# Substitutions in a minibinder against a bacterial GYD domain-containing protein

The target is a GYD domain-containing protein from bacteria.

Target sequence: MIFHITSQHDYESCEGTQEQRGEDVRPRSERQQWVEGNDKVKVIGAYGYQTQHRYYAIVEADDYADVQALFSAAGHIRAGEVEVVPVNDAIAKRKEFGEWGKYPV

Starting minibinder sequence: GPVVRVPLNGTARVVVRDGDVAVVVEVSVEREPADDDDDGPLALVTIESREVDANPADRPGKFKMYIPVKSDVLVFEIDFKGVYERDEDDLRDQ

The predicted pose of the binder on its target:
């Protein structure tokens, strides 16, 4: 199954901002670890703009619970919001229906 | 960890511990209306968590996911690392 991920932090929960204020934060090597995936979740792509506190990803996994566990290991207790939505592969659908590459000349 | 059964449009609350830290976890399930429903209806599962002793001004953690509706009641196993939907048969094998 393919999933779309939106990860949104507020200003106060962002570890980069907390670090600038001298607050205790996780080591940098532990932040954003979810982008590497694991043996159950393949990260197809992960993109974001840190100063806007938003990240977007496309992942593949057999079950949404595997996706949820990936973000729980990345610290689900911290404030912020993660949304996980099952999605269709629009490129694969277009190829399946024979529509790929058939724009009028 | 604890197992909770949450009906559609219901909520369950549980406390989980890891050492001296206790976290309140609230799991809410909302049935989403199907727009163009090839695959059946989805449930929006919202998970909120906060430490029992958290400052009231601190915001809880929030995790949202959309899952297929398979029954009128969803079963979750909750531990300090996360919330996991379970099948009743898998739970009986223990």

All structures and binding effects described here are predicted by computation, and none has been measured.

## Binder strands and connecting loops

The first candidate carries R59K/F80E, both in binder loops. The starting design has no reliable placement on the target, so its residues have no assignable contacts. Predicted binding is about the same, and the start remains the working design. The candidate does settle on the target, with K59 forming a salt bridge to target D10 and E80 finding no stable partner, but this brings no clear advantage.

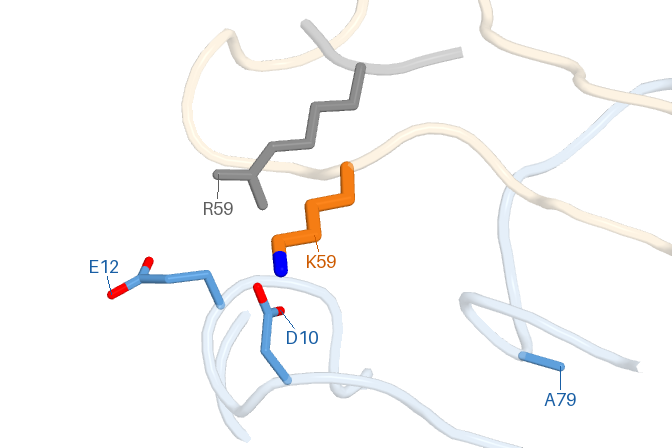
R59K is shown with the old side chain in gray, the new one in orange and target D10, E12 and A79 in blue. Each close-up shows one of several predicted models, with close polar atoms joined by dashes; a bond that most other predictions lack is treated as absent in the text.

S49D/K64G adds a negative charge to binder strand 4 and removes a lysine from strand 5. This candidate is less likely to bind, by the model. Its placement is uncertain, so contacts offer no explanation, although glycine generally destabilizes strands.

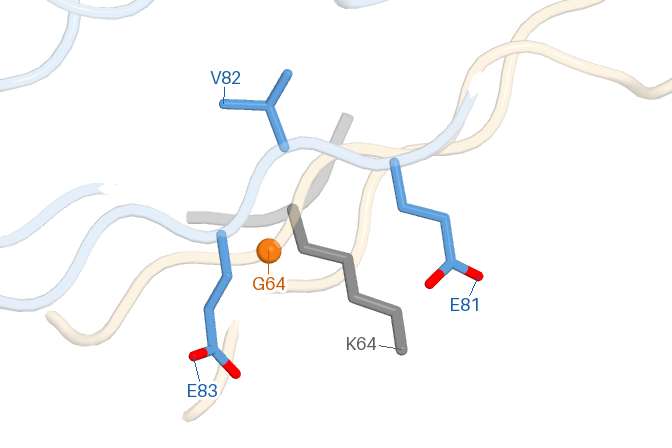
K64G is shown with target E81, V82 and E83.

K64R keeps the positive charge at that strand 5 position. Predicted binding is essentially unchanged, and the substitution is not kept. R64 makes backbone hydrogen bonds with target V82 and V84 and a salt bridge with E83. Lysine could do the same, which may be why arginine adds little.

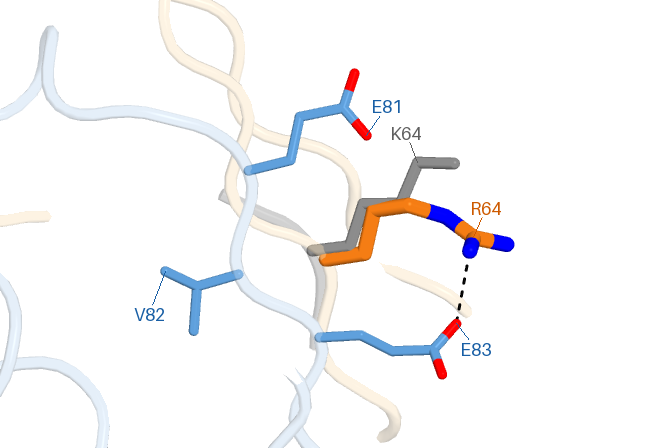
K64R appears beside target E81, V82 and E83.

I67L/E85R reshapes a hydrophobic side chain in binder strand 5 and reverses a charge in strand 7. By the model, the candidate is about as likely to bind as the start. It has no defined position on the target and is set aside.

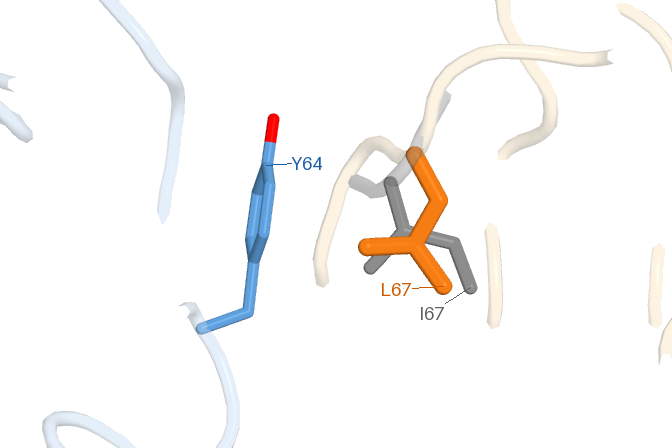
I67L is shown with target Y64.

S49F/G61L replaces small residues in binder strands 4 and 5 with larger hydrophobic ones. Predicted binding stays level, and neither is retained. Extra nonpolar surface here seems insufficient to establish a binding orientation.

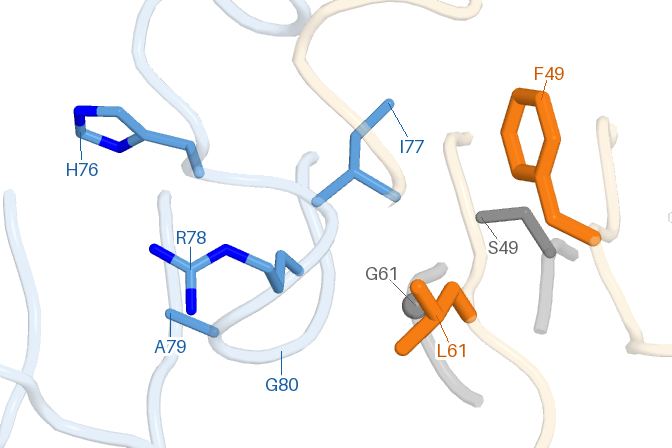
G61L and S49F are drawn with target H76, I77, R78, A79 and G80.

S49V/R59M exchanges the binder's strand 4 serine and loop arginine for nonpolar residues. There is no appreciable change in predicted binding. The placement remains unresolved, and the working design is unaltered.

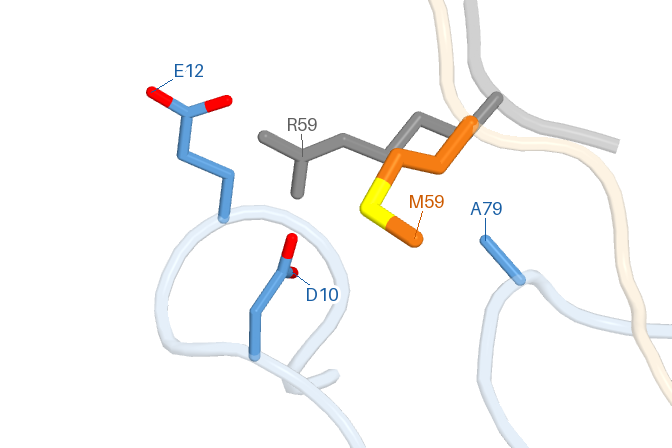
R59M is shown with target D10, E12 and A79.

M65R puts a charged side chain in place of a hydrophobic one in binder strand 5. Predicted binding is weaker. No dependable complex emerges, so a preference for nonpolar chemistry here is only an inference.

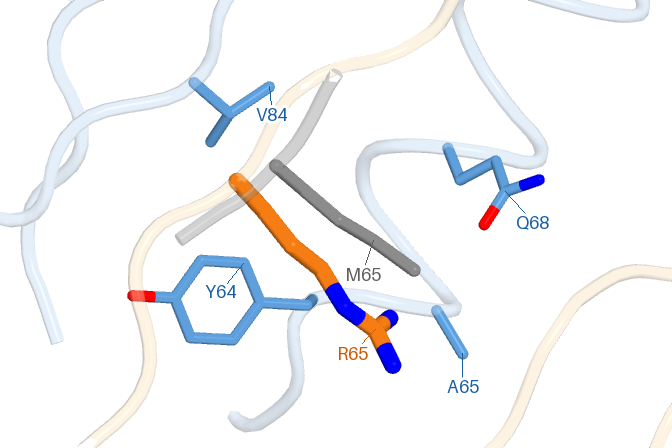
M65R appears with target Y64, A65, Q68 and V84.

K81P/E85W places proline in a binder loop and tryptophan in strand 7, removing a charge at each site. The candidate is more likely to bind, by the model, and becomes the working design. It adopts a defined position, with P81 against target S72 and W85 lacking a consistent contact. Proline may stiffen the loop in a useful shape, but the effects of the two substitutions cannot be separated.

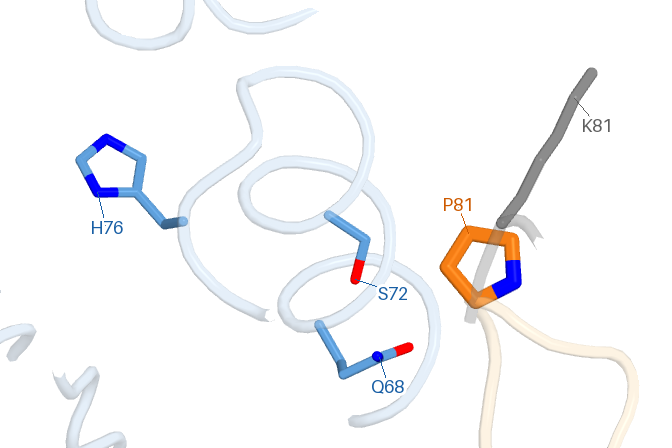
K81P is shown with target Q68, S72 and H76.

## The target loops at D10 and R78

D18E/E51Y lengthens binder D18 in strand 2, which forms a salt bridge with target R78, and replaces binder E51 in strand 4, which has no regular partner. Predicted binding is weaker than for the working design. E18 loses the bridge, and Y51 only grazes target R78. The charge pair may depend on side-chain length, although either substitution could be responsible.

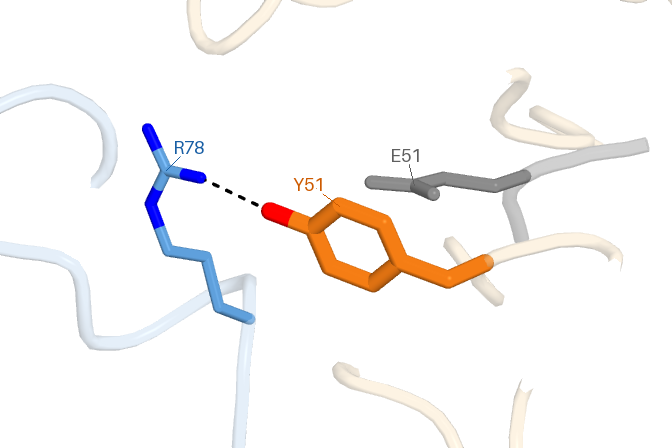
E51Y is drawn with target R78.

R59Y replaces the binder loop arginine that now forms a salt bridge with target D10. The candidate is far less likely to bind, by the model, and no longer docks reliably. Loss of the charge pair is a plausible cause, since lysine can form it and tyrosine cannot. The earlier candidate containing R59M shows no such penalty, perhaps because the start has no settled interface to lose.

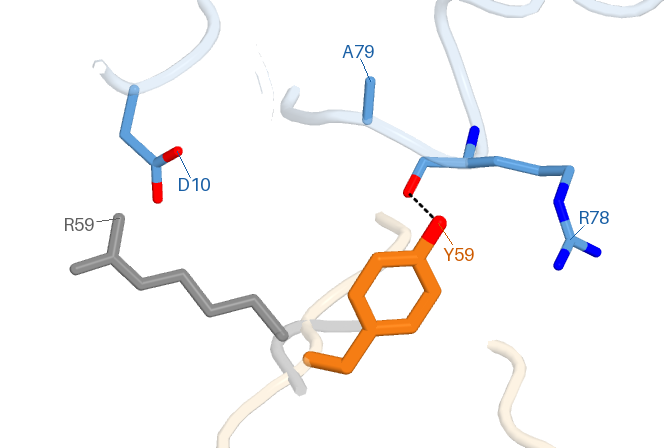
R59Y is shown with target D10, R78 and A79.

## The target helix around S72 and the neighboring strand and loops

V24E/P81L alters binder V24 in strand 3, which makes no lasting target contact, and P81, which rests on target S72. Predicted binding weakens. The binder's orientation becomes uncertain, possibly because the loop loses rigidity or because the new charge disturbs the binder's fold.

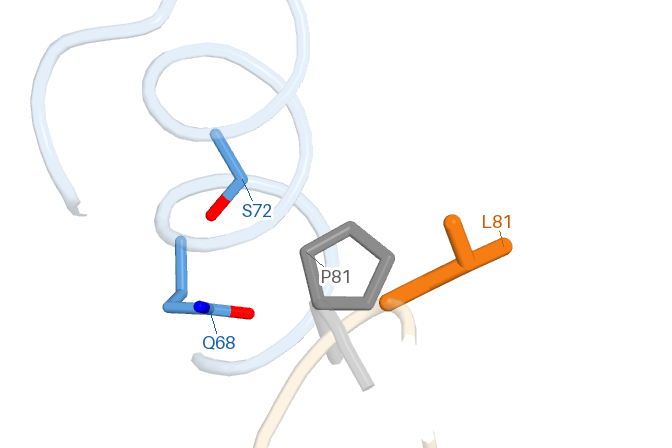
P81L is shown with target Q68 and S72, with the variant superimposed on the earlier design's pose.

Y66R/P81A changes the same proline together with binder Y66 in strand 5. That tyrosine lies against target E83, V85 and P86 and pairs its backbone with V84. Predicted binding is much weaker, and the complex is no longer well defined. Arginine may cover the target's valine and proline less well than an aromatic ring does, though losing binder P81 may also contribute.

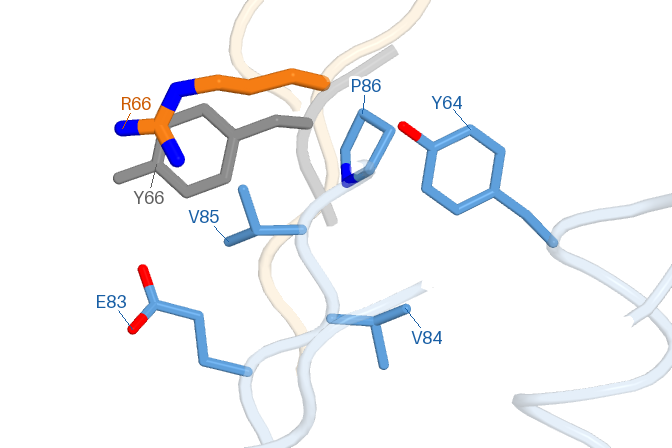
Y66R appears with target Y64, E83, V84, V85 and P86.

G82Y adds a large ring to binder strand 7, where glycine only brushes target Q68. By the model, this candidate is less likely to bind. Y82 meets target S72 and A73, and binder M65 reaches target Q68, but binder P81 leaves target S72. The tyrosine may crowd the proline out, or the backbone may need glycine's flexibility.

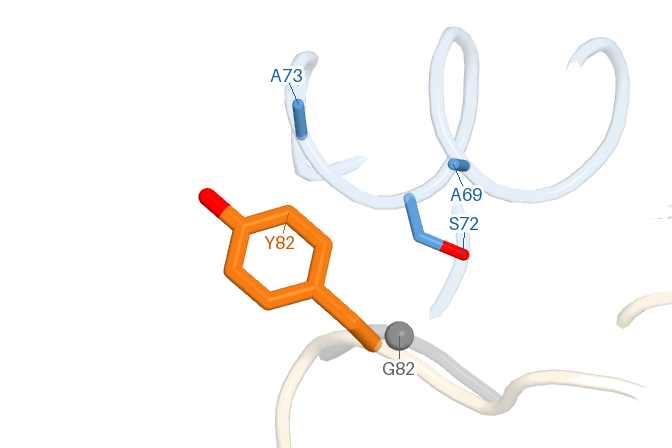
G82Y is shown with target A69, S72 and A73, with the old binder superimposed on the new pose.

D18W/S49F introduces aromatic residues at two polar binder positions. D18 pairs with target R78, and S49 hydrogen-bonds to the backbone of target I77. Predicted binding is weaker, with no trustworthy placement. Neither new side chain can reproduce the original interaction, which probably matters along this target loop.

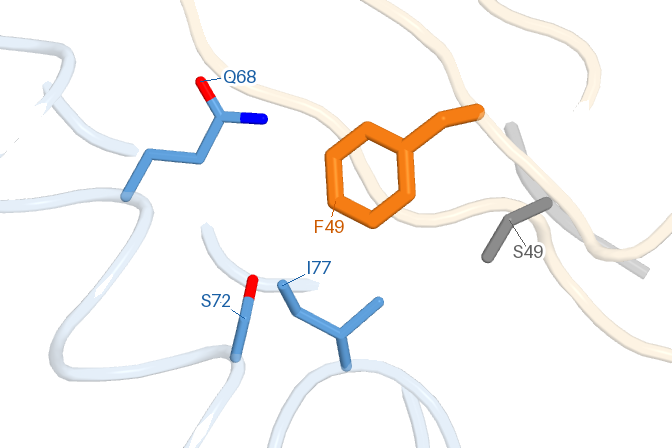
S49F is drawn with target Q68, S72 and I77.

I67M/Y84L changes two binder residues facing the target helix: I67 in strand 5 contacts target Y64, and Y84 in strand 7 contacts target A65. Predicted binding is stronger, and both substitutions join the working design. M67 has only slight contact with target Y64, while L84 sits against target A69. Binder F63 gains target F71 and binder M65 gains target V67 and Q68, although binder P81 loses target S72. Together, the substitutions may let strand 5 sit closer to the helix.

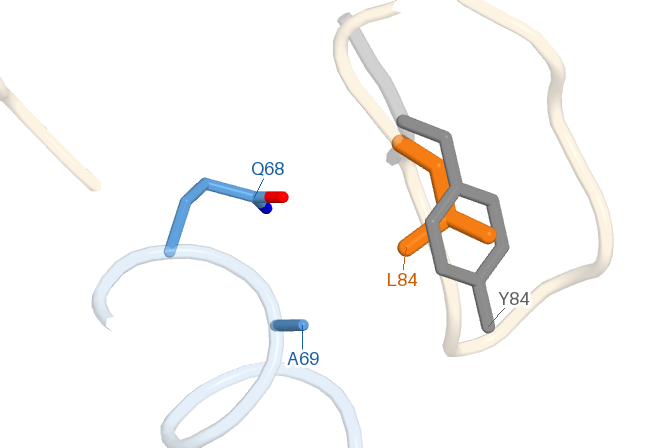
Y84L is shown with target Q68 and A69, with the old binder overlaid on the new pose.

D39F replaces a binder loop aspartate that has no persistent contact with the target. The candidate is far more likely to bind, by the model, and becomes the working design. F39 lies across target P86, V87 and N88. The adjacent binder residue, D38, gains packing and a hydrogen bond with target N88 and a salt bridge with target K93. The ring appears to anchor the loop, positioning its neighbor and extending the interface.

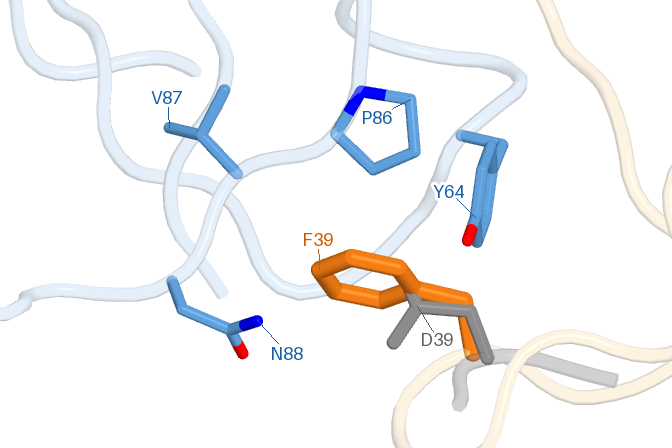
D39F appears with target Y64, P86, V87 and N88.

F63I shrinks a binder strand 5 residue that touches Q68, F71 and S72 on the target helix and V82 and V84 on the target strand. Predicted binding is weaker. I63 keeps only a marginal contact with target V82. Binder K64 gains salt bridges to target E81 and E83, but binder S49 and V83 lose their hydrogen bonds to target I77 and S72, and binder W85 leaves target Y64. The phenyl ring probably fills a space between helix and strand that isoleucine cannot span.

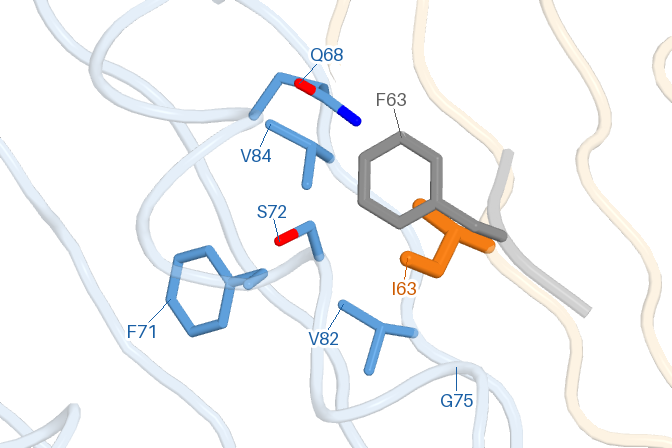
F63I is shown with target Q68, F71, S72, G75, V82 and V84.

R50Y replaces a binder strand 4 arginine that just reaches target I77. The candidate is less likely to bind, by the model. Y50 makes no stable contact, and binder S49 loses its hydrogen bond to target I77. Binder Y66 and W85 also separate from target P86 and Q68, respectively, suggesting that a peripheral change can shift the wider interface.

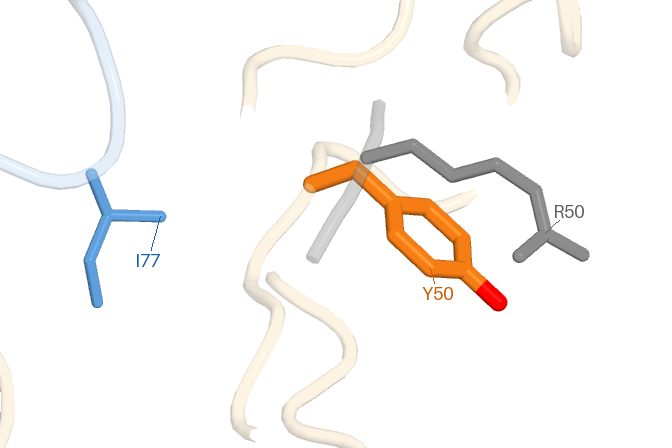
R50Y is drawn with target I77.

## The interface as a whole

The best design overall carries D39F/I67M/K81P/Y84L/E85W. Its predicted binding is far stronger than that of the start, and its interface is modelled with confidence.

Final sequence: GPVVRVPLNGTARVVVRDGDVAVVVEVSVEREPADDDDFGPLALVTIESREVDANPADRPGKFKMYMPVKSDVLVFEIDFPGVLWRDEDDLRDQ

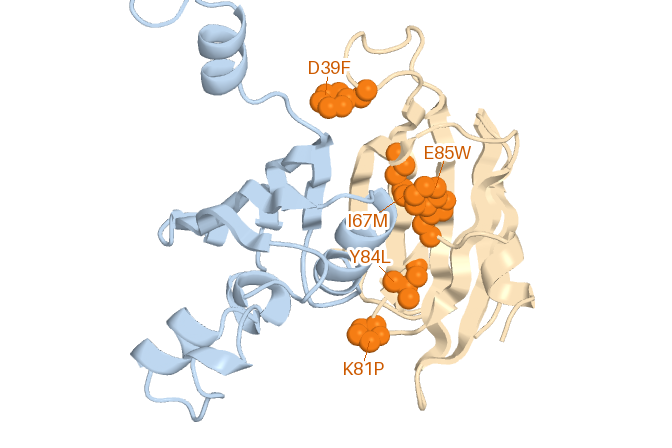
The final complex is shown with the target in pale blue, the binder in pale orange and side chains that differ from the start as orange spheres.

The predictions favor a binder strand that pairs with the target strand at V82 and V84, here through the backbones of binder K62, K64 and Y66. Large nonpolar or aromatic side chains accompany this pairing. Binder F63 spans the target helix and strand, binder M65 contacts target F3, Y64, V67, Q68 and V84, and binder Y66 covers target V85 and P86. The clearest single gain comes from a phenyl ring at binder position 39, against target P86 to N88, with binder D38 beside it pairing with target K93.

Along the target helix, the model favors binder P81 with W85 and M67 with L84, each introduced only as a pair. The target loops appear to prefer polar partners: a positive charge at binder position 59 for target D10, a small hydrogen-bonding residue at 49 for target H76 and the I77 backbone, and nearby acidic residues. In the final complex, binder D18 hydrogen-bonds to target H76, while binder E51 supplies the salt bridge to target R78.

The predictions argue against isoleucine at binder position 63, arginine at 65, and tyrosine at 50, 59 or 82. On the less direct evidence of paired substitutions, they also disfavor replacing binder D18, Y66 or P81. Added bulk seems useful where it reaches uncovered target surface and leaves existing contacts intact.